A glutamine on one of the target's helices sits amid the binding site, its side chain and backbone both hydrogen bonded to the antibody's heavy chain. The target is a C_GCAxxG_C_C family protein from Eubacteriales, and the binder is an antibody Fv. All structures and binding outcomes here are computed, and none has been tested by experiment.

Target sequence: MDHTKRAQALRDVKERHYNCCQAALLPFAEEQGLDHEDICRLAAQFGAGMRRGSVCGAATGGLMALGLLGADEETAVEFQRRFRARAGAMDCRDLLEAAQKQGEEKKPHCDRVVALAVALVDELTAGKER

Starting design: VH: EVQLVQSGAEVKKPGESLKISCKGSGYSRRQNAIGWVRQMPGKGLEWMGIINMLIQLTRYSPSFQGQVTISADKSITTAYLQWSSLKASDTAMYYCARLLWFGNFQYWGQGTLVTVSS VL: DIVMTQTPLSSPVTLGQPASISCRSSQSLLEYPGLNLLSWLQQRPGQPPRLLIYDASNRASGVPDRFSGSGAGTDFTLKISRVEAEDVGVYYCMQGLRYPRTFGGGTKVEIK

The predicted pose of the binder on its target:
Amino acid sequence: MDHTKRAQALRDVKERHYNCCQAALLPFAEEQGLDHEDICRLAAQFGAGMRRGSVCGAATGGLMALGLLGADEETAVEFQRRFRARAGAMDCRDLLEAAQKQGEEKKPHCDRVVALAVALVDELTAGKER
Amino acid sequence: EVQLVQSGAEVKKPGESLKISCKGSGYSRRQNAIGWVRQMPGKGLEWMGIINMLIQLTRYSPSFQGQVTISADKSITTAYLQWSSLKASDTAMYYCARLLWFGNFQYWGQGTLVTVSS
Amino acid sequence: DIVMTQTPLSSPVTLGQPASISCRSSQSLLEYPGLNLLSWLQQRPGQPPRLLIYDASNRASGVPDRFSGSGAGTDFTLKISRVEAEDVGVYYCMQGLRYPRTFGGGTKVEIK
């Protein structure tokens, strides 16, 4: 199953807005049998770096997905290390400033960061039988 | 390769208890959900409920809420379907199935035939 | 609950000819963009169900290309381009959008 494609589909919906946290989290949560609307409500306040430019909503959604999948603290730390290494920062404010200096529009940037978070959850939860 | 192996056929009397099992192998870390489906003799498929074995979250169809118990073992490899007091109307084939994506069930157990008669 | 209605109840087909099965849902199964949470299952005589099609139009692993799914919203179709003897059985649609999951009543495909 392609979690990145599902996350992008959520970001492409025109009838309602899915924030970065919702989009990164929903593919994994729904795979676990959790309700779409319950998860949307749970993650609603983590968009735009908790509505203040703090920790990226996509990173928050990825960490929530790791928690849901039973990942330990060491895995969560590694997620953050890889995210920072590949995205350049953890905070929404810093990520958007860097994207702006490179001439990238906000939506394509945020969609790319959602895809990164989802790919990292896939990487860190890949493996054989538990 | 994912496999779901169910416990064997059961012949029971009304009022007796029963617990049937569905043991999975080949699971990935993300594949924690098992659903149960009833098929009465000569009838179609009925969704009974689902369990996420990792977080022990269950959802029941309203028709089965309070009629059966869905559970999983501590090793999170085996799901169970349980009746405290069987009725003749519980005679059916029971399948377990593994959730793949947005409620799709890719892998199915072989079925457990439960016969309840006096 | 989302009600799933299948037609026909029985589809006798000459070997090598096409078969077409319809499934209608009481609510749209669309989750934008382009995602309809509808599955088709095949149950051969004496066997457990087998996933054929997911997300309305995607064939599951190992399913022959003579099976195709189409439709959106509330109306879906499963087609078998050339029915073979091994295709005899009962076909069910199932919605994956809401709990409880619900199935159609089934369509029996048989060789006449």
């Amino acid at each position: 199953m392609d979690h990145t494609k599902r996350a992008q589909a959520l970001r492409d919906v025109k009838e309602r807005h899915y924030n970065c946290c919702q989009a990164a989290l929903l593919p994994f949560a729904e795979e676990q049998g959790l309700d779409h609307e319950d998860i949307c409500r749970l993650a609603a306040q983590f968009g735009a770096g908790m509505r203040r430019g703090s920790v990226c909503g996509a990173a928050t959604g990825g960490l929530m997905a790791l928690g849901l999948l039973g990942a330990d603290e060491e895995t969560a730390v590694e997620f953050q290390r890889r995210f920072r290494a590949r995205a350049g920062a953890m905070d929404c404010r810093d990520l958007l400033e860097a994207a702006q200096k490179q001439g990238e529009e906000k939506k394509p940037h945020c969609d790319r960061v959602v895809a990164l978070a989802v790919a990292l959850v896939d990487e860190l939860t890949a493996g054989k039988e538990r | 390769e994912v496999q779901l192996v169910q416990s064997g056929a059961e012949v029971k009397k009304p009022g007796e208890s029963l617990k049937i099992s569905c043991k999975g192998s080949g699971y990935s870390r993300r594949q924690n959900a098992i659903g149960w489906v009833r098929q009465m003799p000569g009838k179609g498929l009925e969704w009974m409920g689902i369990i996420n074995m990792l977080i022990q979250l269950t959802r029941y169809s309203p028709s089965f809420q309070g009629q059966v118990t869905i559970s999983a073992d501590k090793s999170i490899t085996t799901a169970y379907l349980q009746w405290s007091s069987l009725k003749a109307s519980d005679t059916a084939m029971y399948y377990c199935a593994r959730l793949l994506w947005f409620g799709n069930f890719q892998y199915w157990g072989q079925g457990t035939l439960v016969t309840v008669s006096s | 609950d989302i009600v799933m209605t299948q037609t026909p109840l029985s589809s006798p087909v000459t070997l090598g000819q096409p078969a077409s099965i319809s499934c209608r849902s009481s609510q749209s199964l669309l989750e934008y963009p382009g995602l309809n949470l509808l599955s088709w299952l095949q149950q051969r005589p004496g066997q457990p169900p087998r996933l054929l099609i997911y997300d309305a139009s995607n064939r599951a692993s190992g399913v022959p290309d003579r099976f195709s799914g189409s439709g959106a919203g509330t109306d879906f179709t499963l087609k078998i381009s050339r029915v073979e003897a091994e295709d005899v059985g009962v076909y069910y649609c199932m919605q994956g959008l809401r709990y409880p999951r619900t199935f159609g009543g089934g369509t029996k495909v048989e060789i006449k």

Binder residues carry H: for the heavy chain or L: for the light chain and are numbered sequentially along each; unprefixed residues belong to the target. That glutamine is Gln32. Around it, the site offers nonpolar surface at Leu34, Leu68 and Leu69, charges at Arg6, Glu30 and Glu31, and a tail running from Lys128 to Arg130. Each candidate is compared with the parent sequence, meaning the best design so far.

The first candidate combines H:asparagine 52 to histidine with H:phenylalanine 102 to tryptophan, and is predicted to loosen binding. In the parent, H:Asn52 hydrogen bonds to the backbone and side chain of Gln32, while H:Phe102 rests against Arg6 and Glu30. Both replacements are bulkier and may crowd these contacts, but the candidate yields no reliable structure to confirm it.

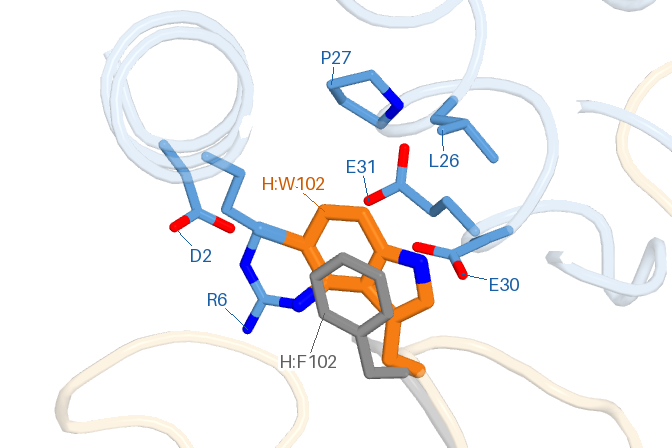
H:phenylalanine 102 to tryptophan, with the old side chain gray, the new one orange, and target residues including Arg6, Pro27 and Glu30 blue. Here and below, any dashes link polar atoms that lie close in one sampled model; some don't hold up in repeat predictions, and the text doesn't count them.

Against the parent sequence, H:asparagine 32 to phenylalanine with H:arginine 59 to asparagine loses on predicted affinity. H:Asn32 is another hydrogen-bond partner of Gln32, whereas H:Arg59 only grazes Gly33, Asp35 and Asp38. The new arrangement is uncertain, though a phenyl ring cannot replace an amide's hydrogen bond, which is one plausible cost.

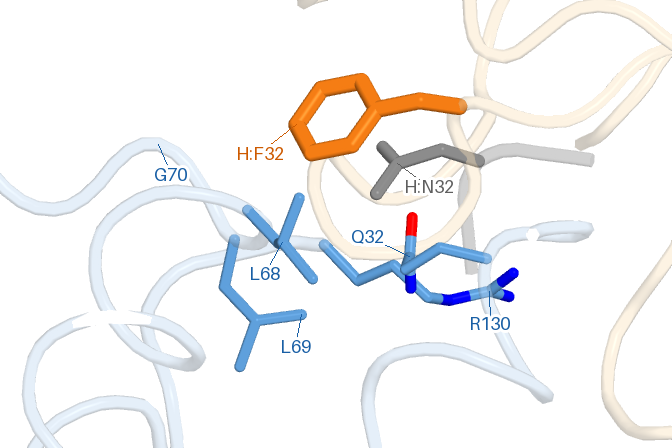
H:asparagine 32 to phenylalanine, shown with Gln32, Leu68 and Leu69.

With H:arginine 30 to tyrosine and H:leucine 100 to tyrosine, affinity is estimated to be lower than the parent's. H:Arg30 lies along His3, Phe28 and Leu69, forms a salt bridge with Asp122, and hydrogen bonds to Thr125 and, through its backbone, Gln32. H:Leu100 just brushes Glu31. Neither tyrosine can be placed with confidence; a rigid, neutral ring may fit poorly where the flexible arginine lies.

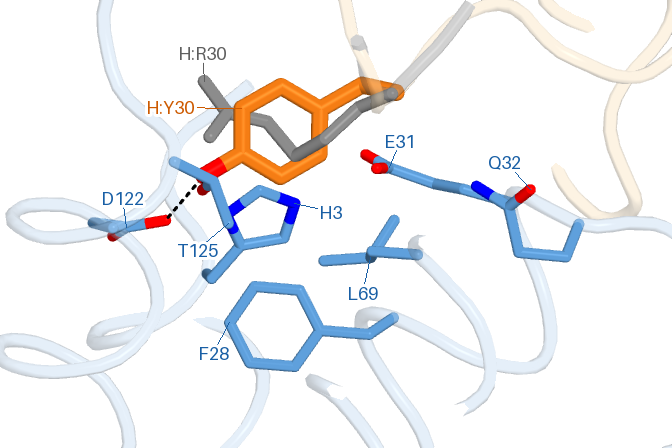
H:arginine 30 to tyrosine among His3, Phe28, Gln32, Leu69 and Asp122.

Introducing H:tryptophan 101 to glycine increases predicted affinity. The tryptophan in CDR-H3 leans on Met1 and Arg6, while the glycine makes only a glancing contact with Glu31. Its neighbour H:Phe102, however, now reaches Pro27. Removing the large ring probably lets the loop settle better, so a residue can touch the target and still be a hindrance. This candidate becomes the parent sequence.

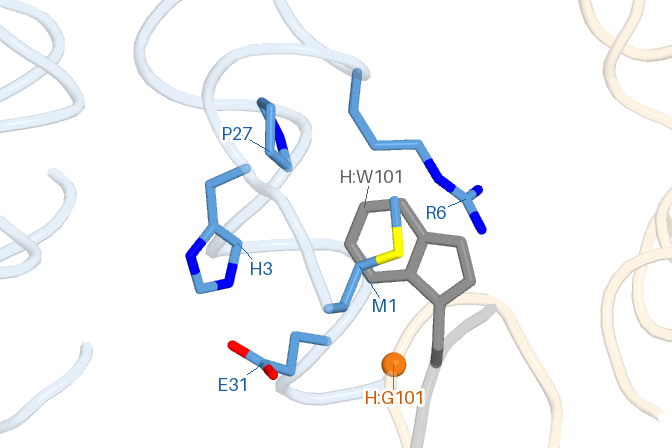
H:tryptophan 101 to glycine near Met1, Arg6, Pro27 and Glu31.

Engineered into this parent, H:glutamine 31 to arginine is predicted to loosen binding sharply. The glutamine has only marginal contact with Arg130, and no dependable model emerges for the mutant. Repulsion between the two arginines is conceivable, but the known contacts do not explain so large a loss.

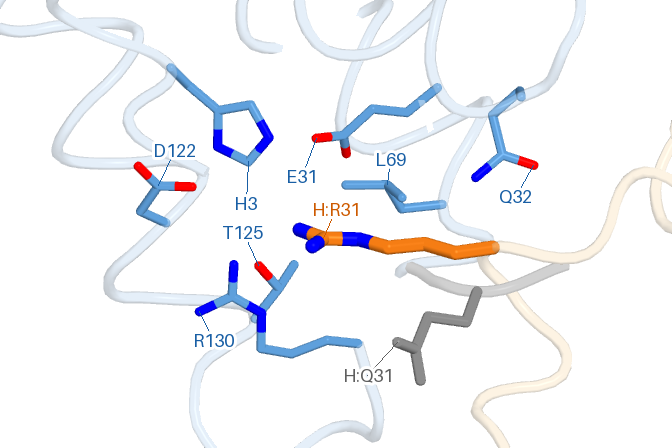
H:glutamine 31 to arginine, shown with Glu31, Gln32 and Arg130.

The candidate carrying H:asparagine 52 to isoleucine and H:leucine 54 to isoleucine loses to the parent on computed affinity. These CDR-H2 positions supply hydrogen bonds to Gln32 and nonpolar contact with Leu69, respectively. The mutant's geometry is unresolved. Histidine and isoleucine at H:52 have now both appeared in weaker candidates, suggesting that Gln32 prefers the small amide, although neither mutation is tested alone.

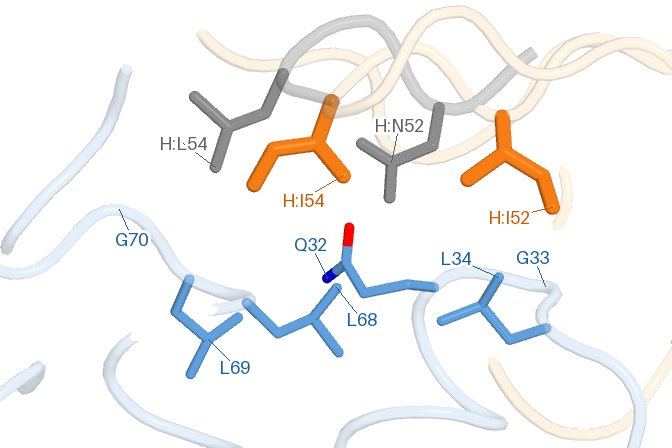
H:asparagine 52 to isoleucine and H:leucine 54 to isoleucine beside Gln32, Leu34 and Leu69.

For H:tyrosine 27 to glutamate with H:arginine 29 to valine, estimated affinity falls below the parent's. H:Tyr27 by now only skims Lys128, Glu129 and Arg130, and H:Arg29 lies against Thr125. The pair makes CDR-H1 more negative and adds a branched side chain that could alter its shape, but without a trustworthy structure the cause stays open.

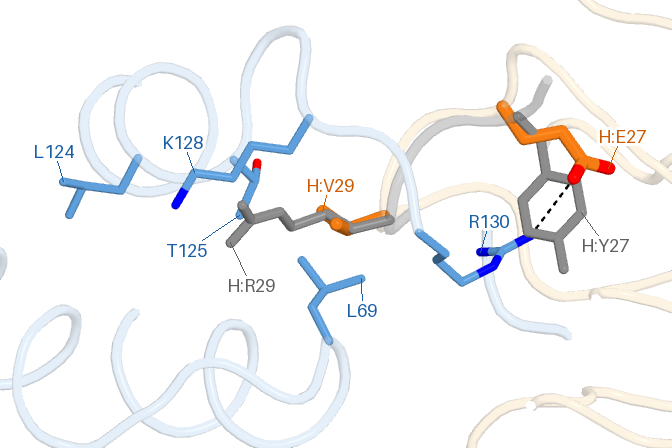
H:tyrosine 27 to glutamate and H:arginine 29 to valine near Thr125, Lys128 and Arg130.

Introducing H:glycine 103 to histidine and L:tyrosine 99 to arginine decreases predicted affinity. H:Gly103 has no lasting contact with the target, whereas L:Tyr99 covers Gly33 and hydrogen bonds to its backbone. A flat ring suits the backbone that a glycine leaves exposed. Losing that fit, or restricting CDR-H3, could account for the result, though neither new side chain is reliably located.

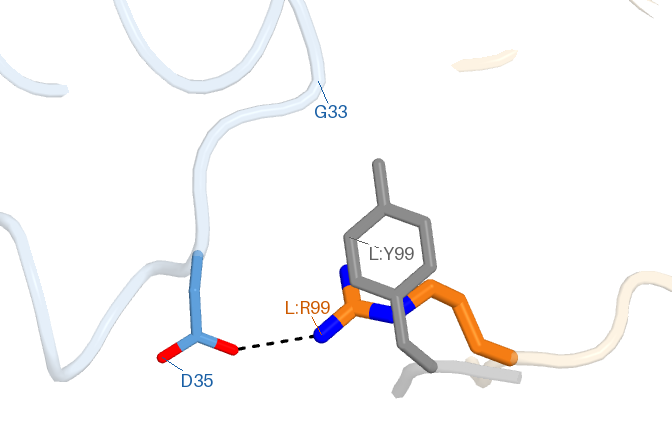
L:tyrosine 99 to arginine beside Gly33 and Asp35.

Built into the parent, L:leucine 35 to glutamate and L:leucine 37 to tyrosine are expected to loosen binding. L:Glu35 trades the leucine's contact with Arg6 for a salt bridge to Lys5, and L:Tyr37 turns a faint touch on Arg6 into close contact and a hydrogen bond. L:Glu31 also gains a hydrogen bond to Tyr18 and escapes the like charge of Glu30, while L:Pro33 meets Ala9. These apparent gains do not explain the loss. One possibility is that the new polar bonds fail to repay the cost of shedding water.

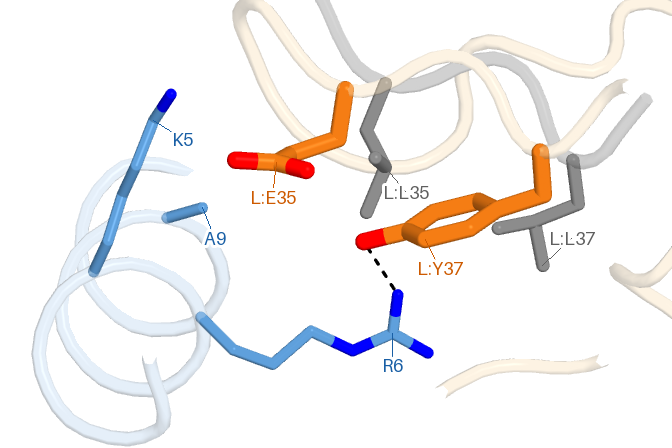
L:leucine 35 to glutamate and L:leucine 37 to tyrosine with Lys5, Arg6 and Ala9.

Against the parent sequence, H:serine 28 to glycine roughly ties on predicted affinity. Either residue sits at the fringe of Lys128 and Arg130, and H:Arg30 picks up a hydrogen bond to the Thr125 backbone. The serine hydroxyl seems to contribute little in this setting, and the parent is kept.

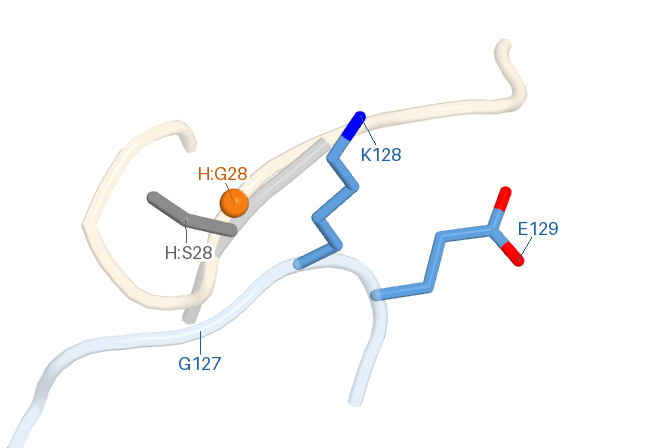
H:serine 28 to glycine near Gly127, Lys128 and Glu129.

With H:arginine 30 to glycine and L:tyrosine 32 to phenylalanine, affinity is estimated to be far lower than the parent's. Glycine removes the side chain that meets His3, Leu69 and Thr125, and may slacken the backbone that bonds to Gln32. Phenylalanine keeps the ring that lies against Ala9 and Leu10 but lacks the hydroxyl. No convincing complex is obtained, and either mutation could be responsible.

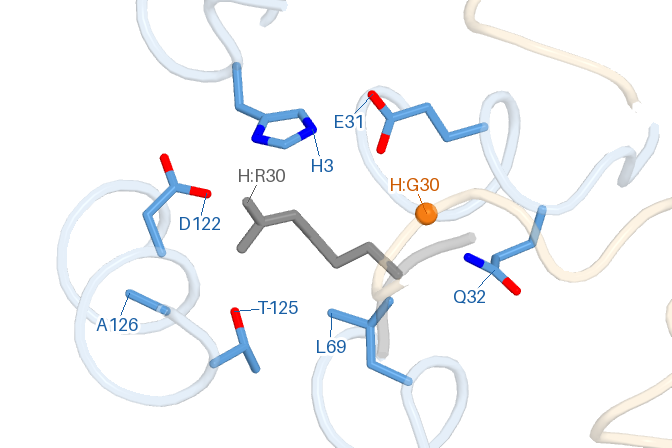
H:arginine 30 to glycine among His3, Gln32, Leu69 and Thr125.

Introducing H:arginine 29 to serine and H:phenylalanine 102 to isoleucine increases computed affinity. Where the arginine rests on Thr125, H:Ser29 nestles against Lys128 and hydrogen bonds to its backbone through both main chain and hydroxyl. A short polar residue plausibly lets the two backbones approach. H:Ile102 keeps Arg6 and Glu30 but gives up Met1 and Pro27. Elsewhere, H:Arg30 settles against Thr125 and H:Gly26 loses its bond to Glu129. The credit cannot be divided, and both mutations pass into the parent sequence.

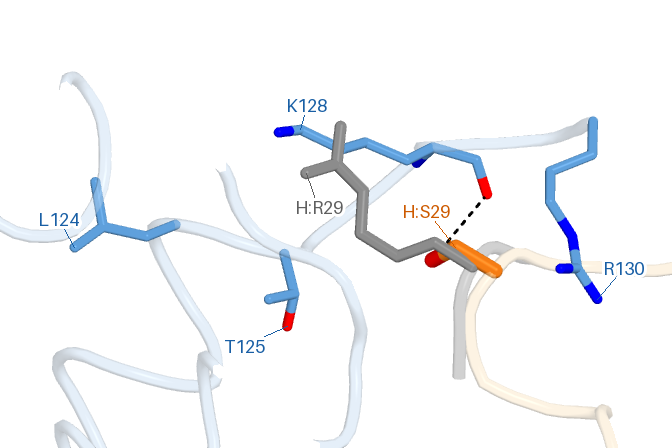
H:arginine 29 to serine beside Thr125, Lys128 and Arg130.

Engineered into the new parent, H:isoleucine 55 to leucine is predicted to leave binding about the same. The leucine retains contact with Leu34 and extends to Leu68. This nonpolar patch appears to accept either isomer, and the extra contact brings no clear benefit, so H:Ile55 stays.

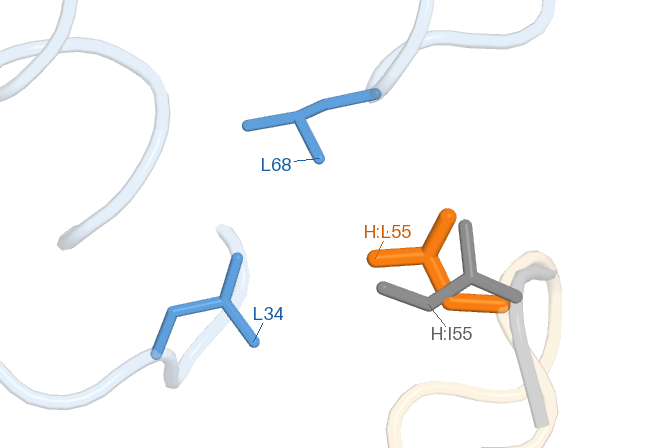
H:isoleucine 55 to leucine with Leu34 and Leu68.

Pairing H:glutamine 31 to arginine with H:leucine 54 to isoleucine gives a candidate that loses on modelled affinity. H:Arg31 exchanges a faint contact with Arg130 for a salt bridge to Glu31, and H:Ala33 meets Gln32. However, H:Ile54 loses the leucine's hold on Leu69 and merely skirts Gly67, Leu68 and Gly70. The main-chain bond from H:Ser29 to Lys128 disappears, as does the contact of H:Ile76 with Arg130. These losses may outweigh the new charge pair.

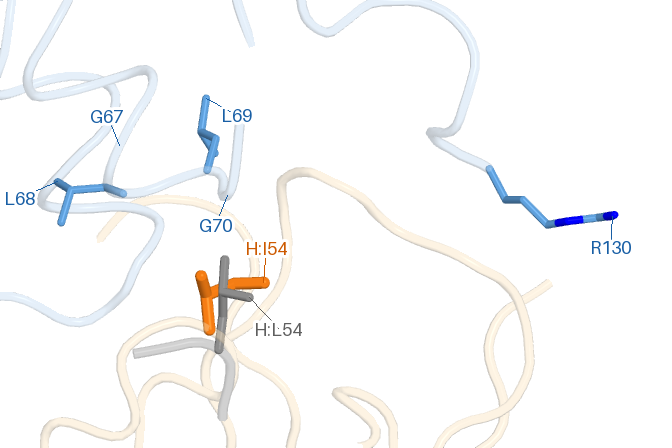
H:leucine 54 to isoleucine near Gly67, Leu68, Leu69 and Gly70.

For H:serine 29 to tryptophan with H:isoleucine 102 to tyrosine, estimated affinity is far below the parent's. Neither ring has a well-defined position. Tryptophan cannot reproduce the serine hydroxyl's bond to Lys128 and may push the tail away, while tyrosine adds bulk and polarity where isoleucine meets Arg6 and Glu30.

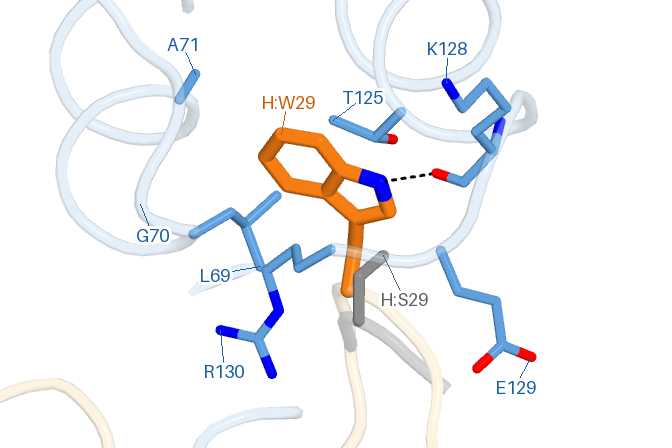
H:serine 29 to tryptophan, shown with Leu69, Thr125, Lys128 and Arg130.

Introducing H:arginine 30 to threonine and L:proline 33 to alanine greatly increases predicted affinity. H:Thr30 keeps the backbone bond to Gln32 and the contact with Leu69, giving up Asp122 and Thr125 while gaining Lys128. L:Pro33 scarcely reaches Val13, but L:Ala33 sits against Arg6, which also gains a salt bridge from L:Glu31 and a hydrogen bond from L:Tyr32. H:Ile102 reaches Met1, while close contact fades between H:Ser29 and Lys128, H:Leu54 and Leu69, and H:Ile76 and Arg130.

Removing proline may free CDR-L1 to gather around Arg6, and threonine may supply contact that glycine cannot, without tyrosine's bulk. Neither effect is isolated. Both mutations are kept, giving the best design overall, predicted to bind far better than the start.

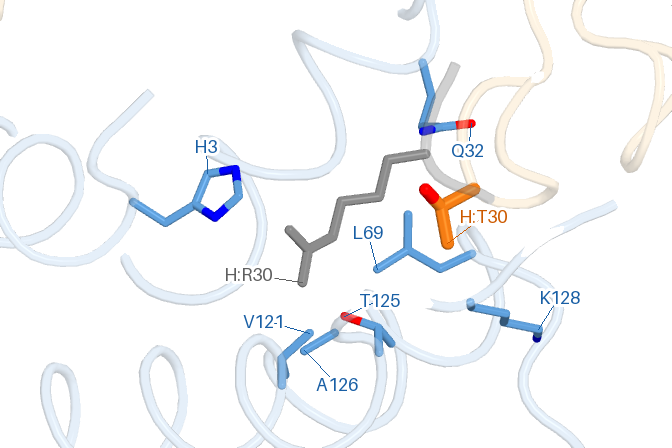
H:arginine 30 to threonine among Gln32, Leu69, Thr125 and Lys128.

Final design: VH: EVQLVQSGAEVKKPGESLKISCKGSGYSSTQNAIGWVRQMPGKGLEWMGIINMLIQLTRYSPSFQGQVTISADKSITTAYLQWSSLKASDTAMYYCARLLGIGNFQYWGQGTLVTVSS VL: DIVMTQTPLSSPVTLGQPASISCRSSQSLLEYAGLNLLSWLQQRPGQPPRLLIYDASNRASGVPDRFSGSGAGTDFTLKISRVEAEDVGVYYCMQGLRYPRTFGGGTKVEIK

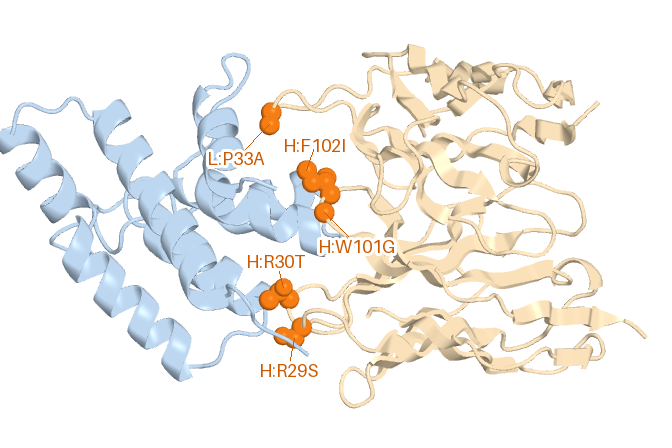
The final complex, with the target pale blue, the binder pale orange, and side chains that differ from the start as orange spheres.

For this target, the predictions favor compact polar partners around Gln32: asparagines at H:32 and H:52, and a threonine at H:30 that bonds through its backbone while touching Leu69. They favor aliphatic residues against Leu34 and Leu68, with leucine at H:54 and either isoleucine or leucine at H:55. The best design also keeps L:Tyr99 over Gly33, pairs H:Arg59 with Asp38, and meets the target's tail with small serines at H:28 and H:29.

At Arg6, the favored arrangement combines an acid at L:31, a tyrosine at L:32, an alanine at L:33 and a moderately sized nonpolar residue at H:102. Glycine at H:101 is the only predicted gain traced to a single mutation, and arginine at H:31 the only loss. Paired mutations argue more tentatively against large rings at H:29, H:30 and H:32, glycine at H:30, anything larger than phenylalanine at H:102, and new salt bridges bought at the expense of existing close contacts.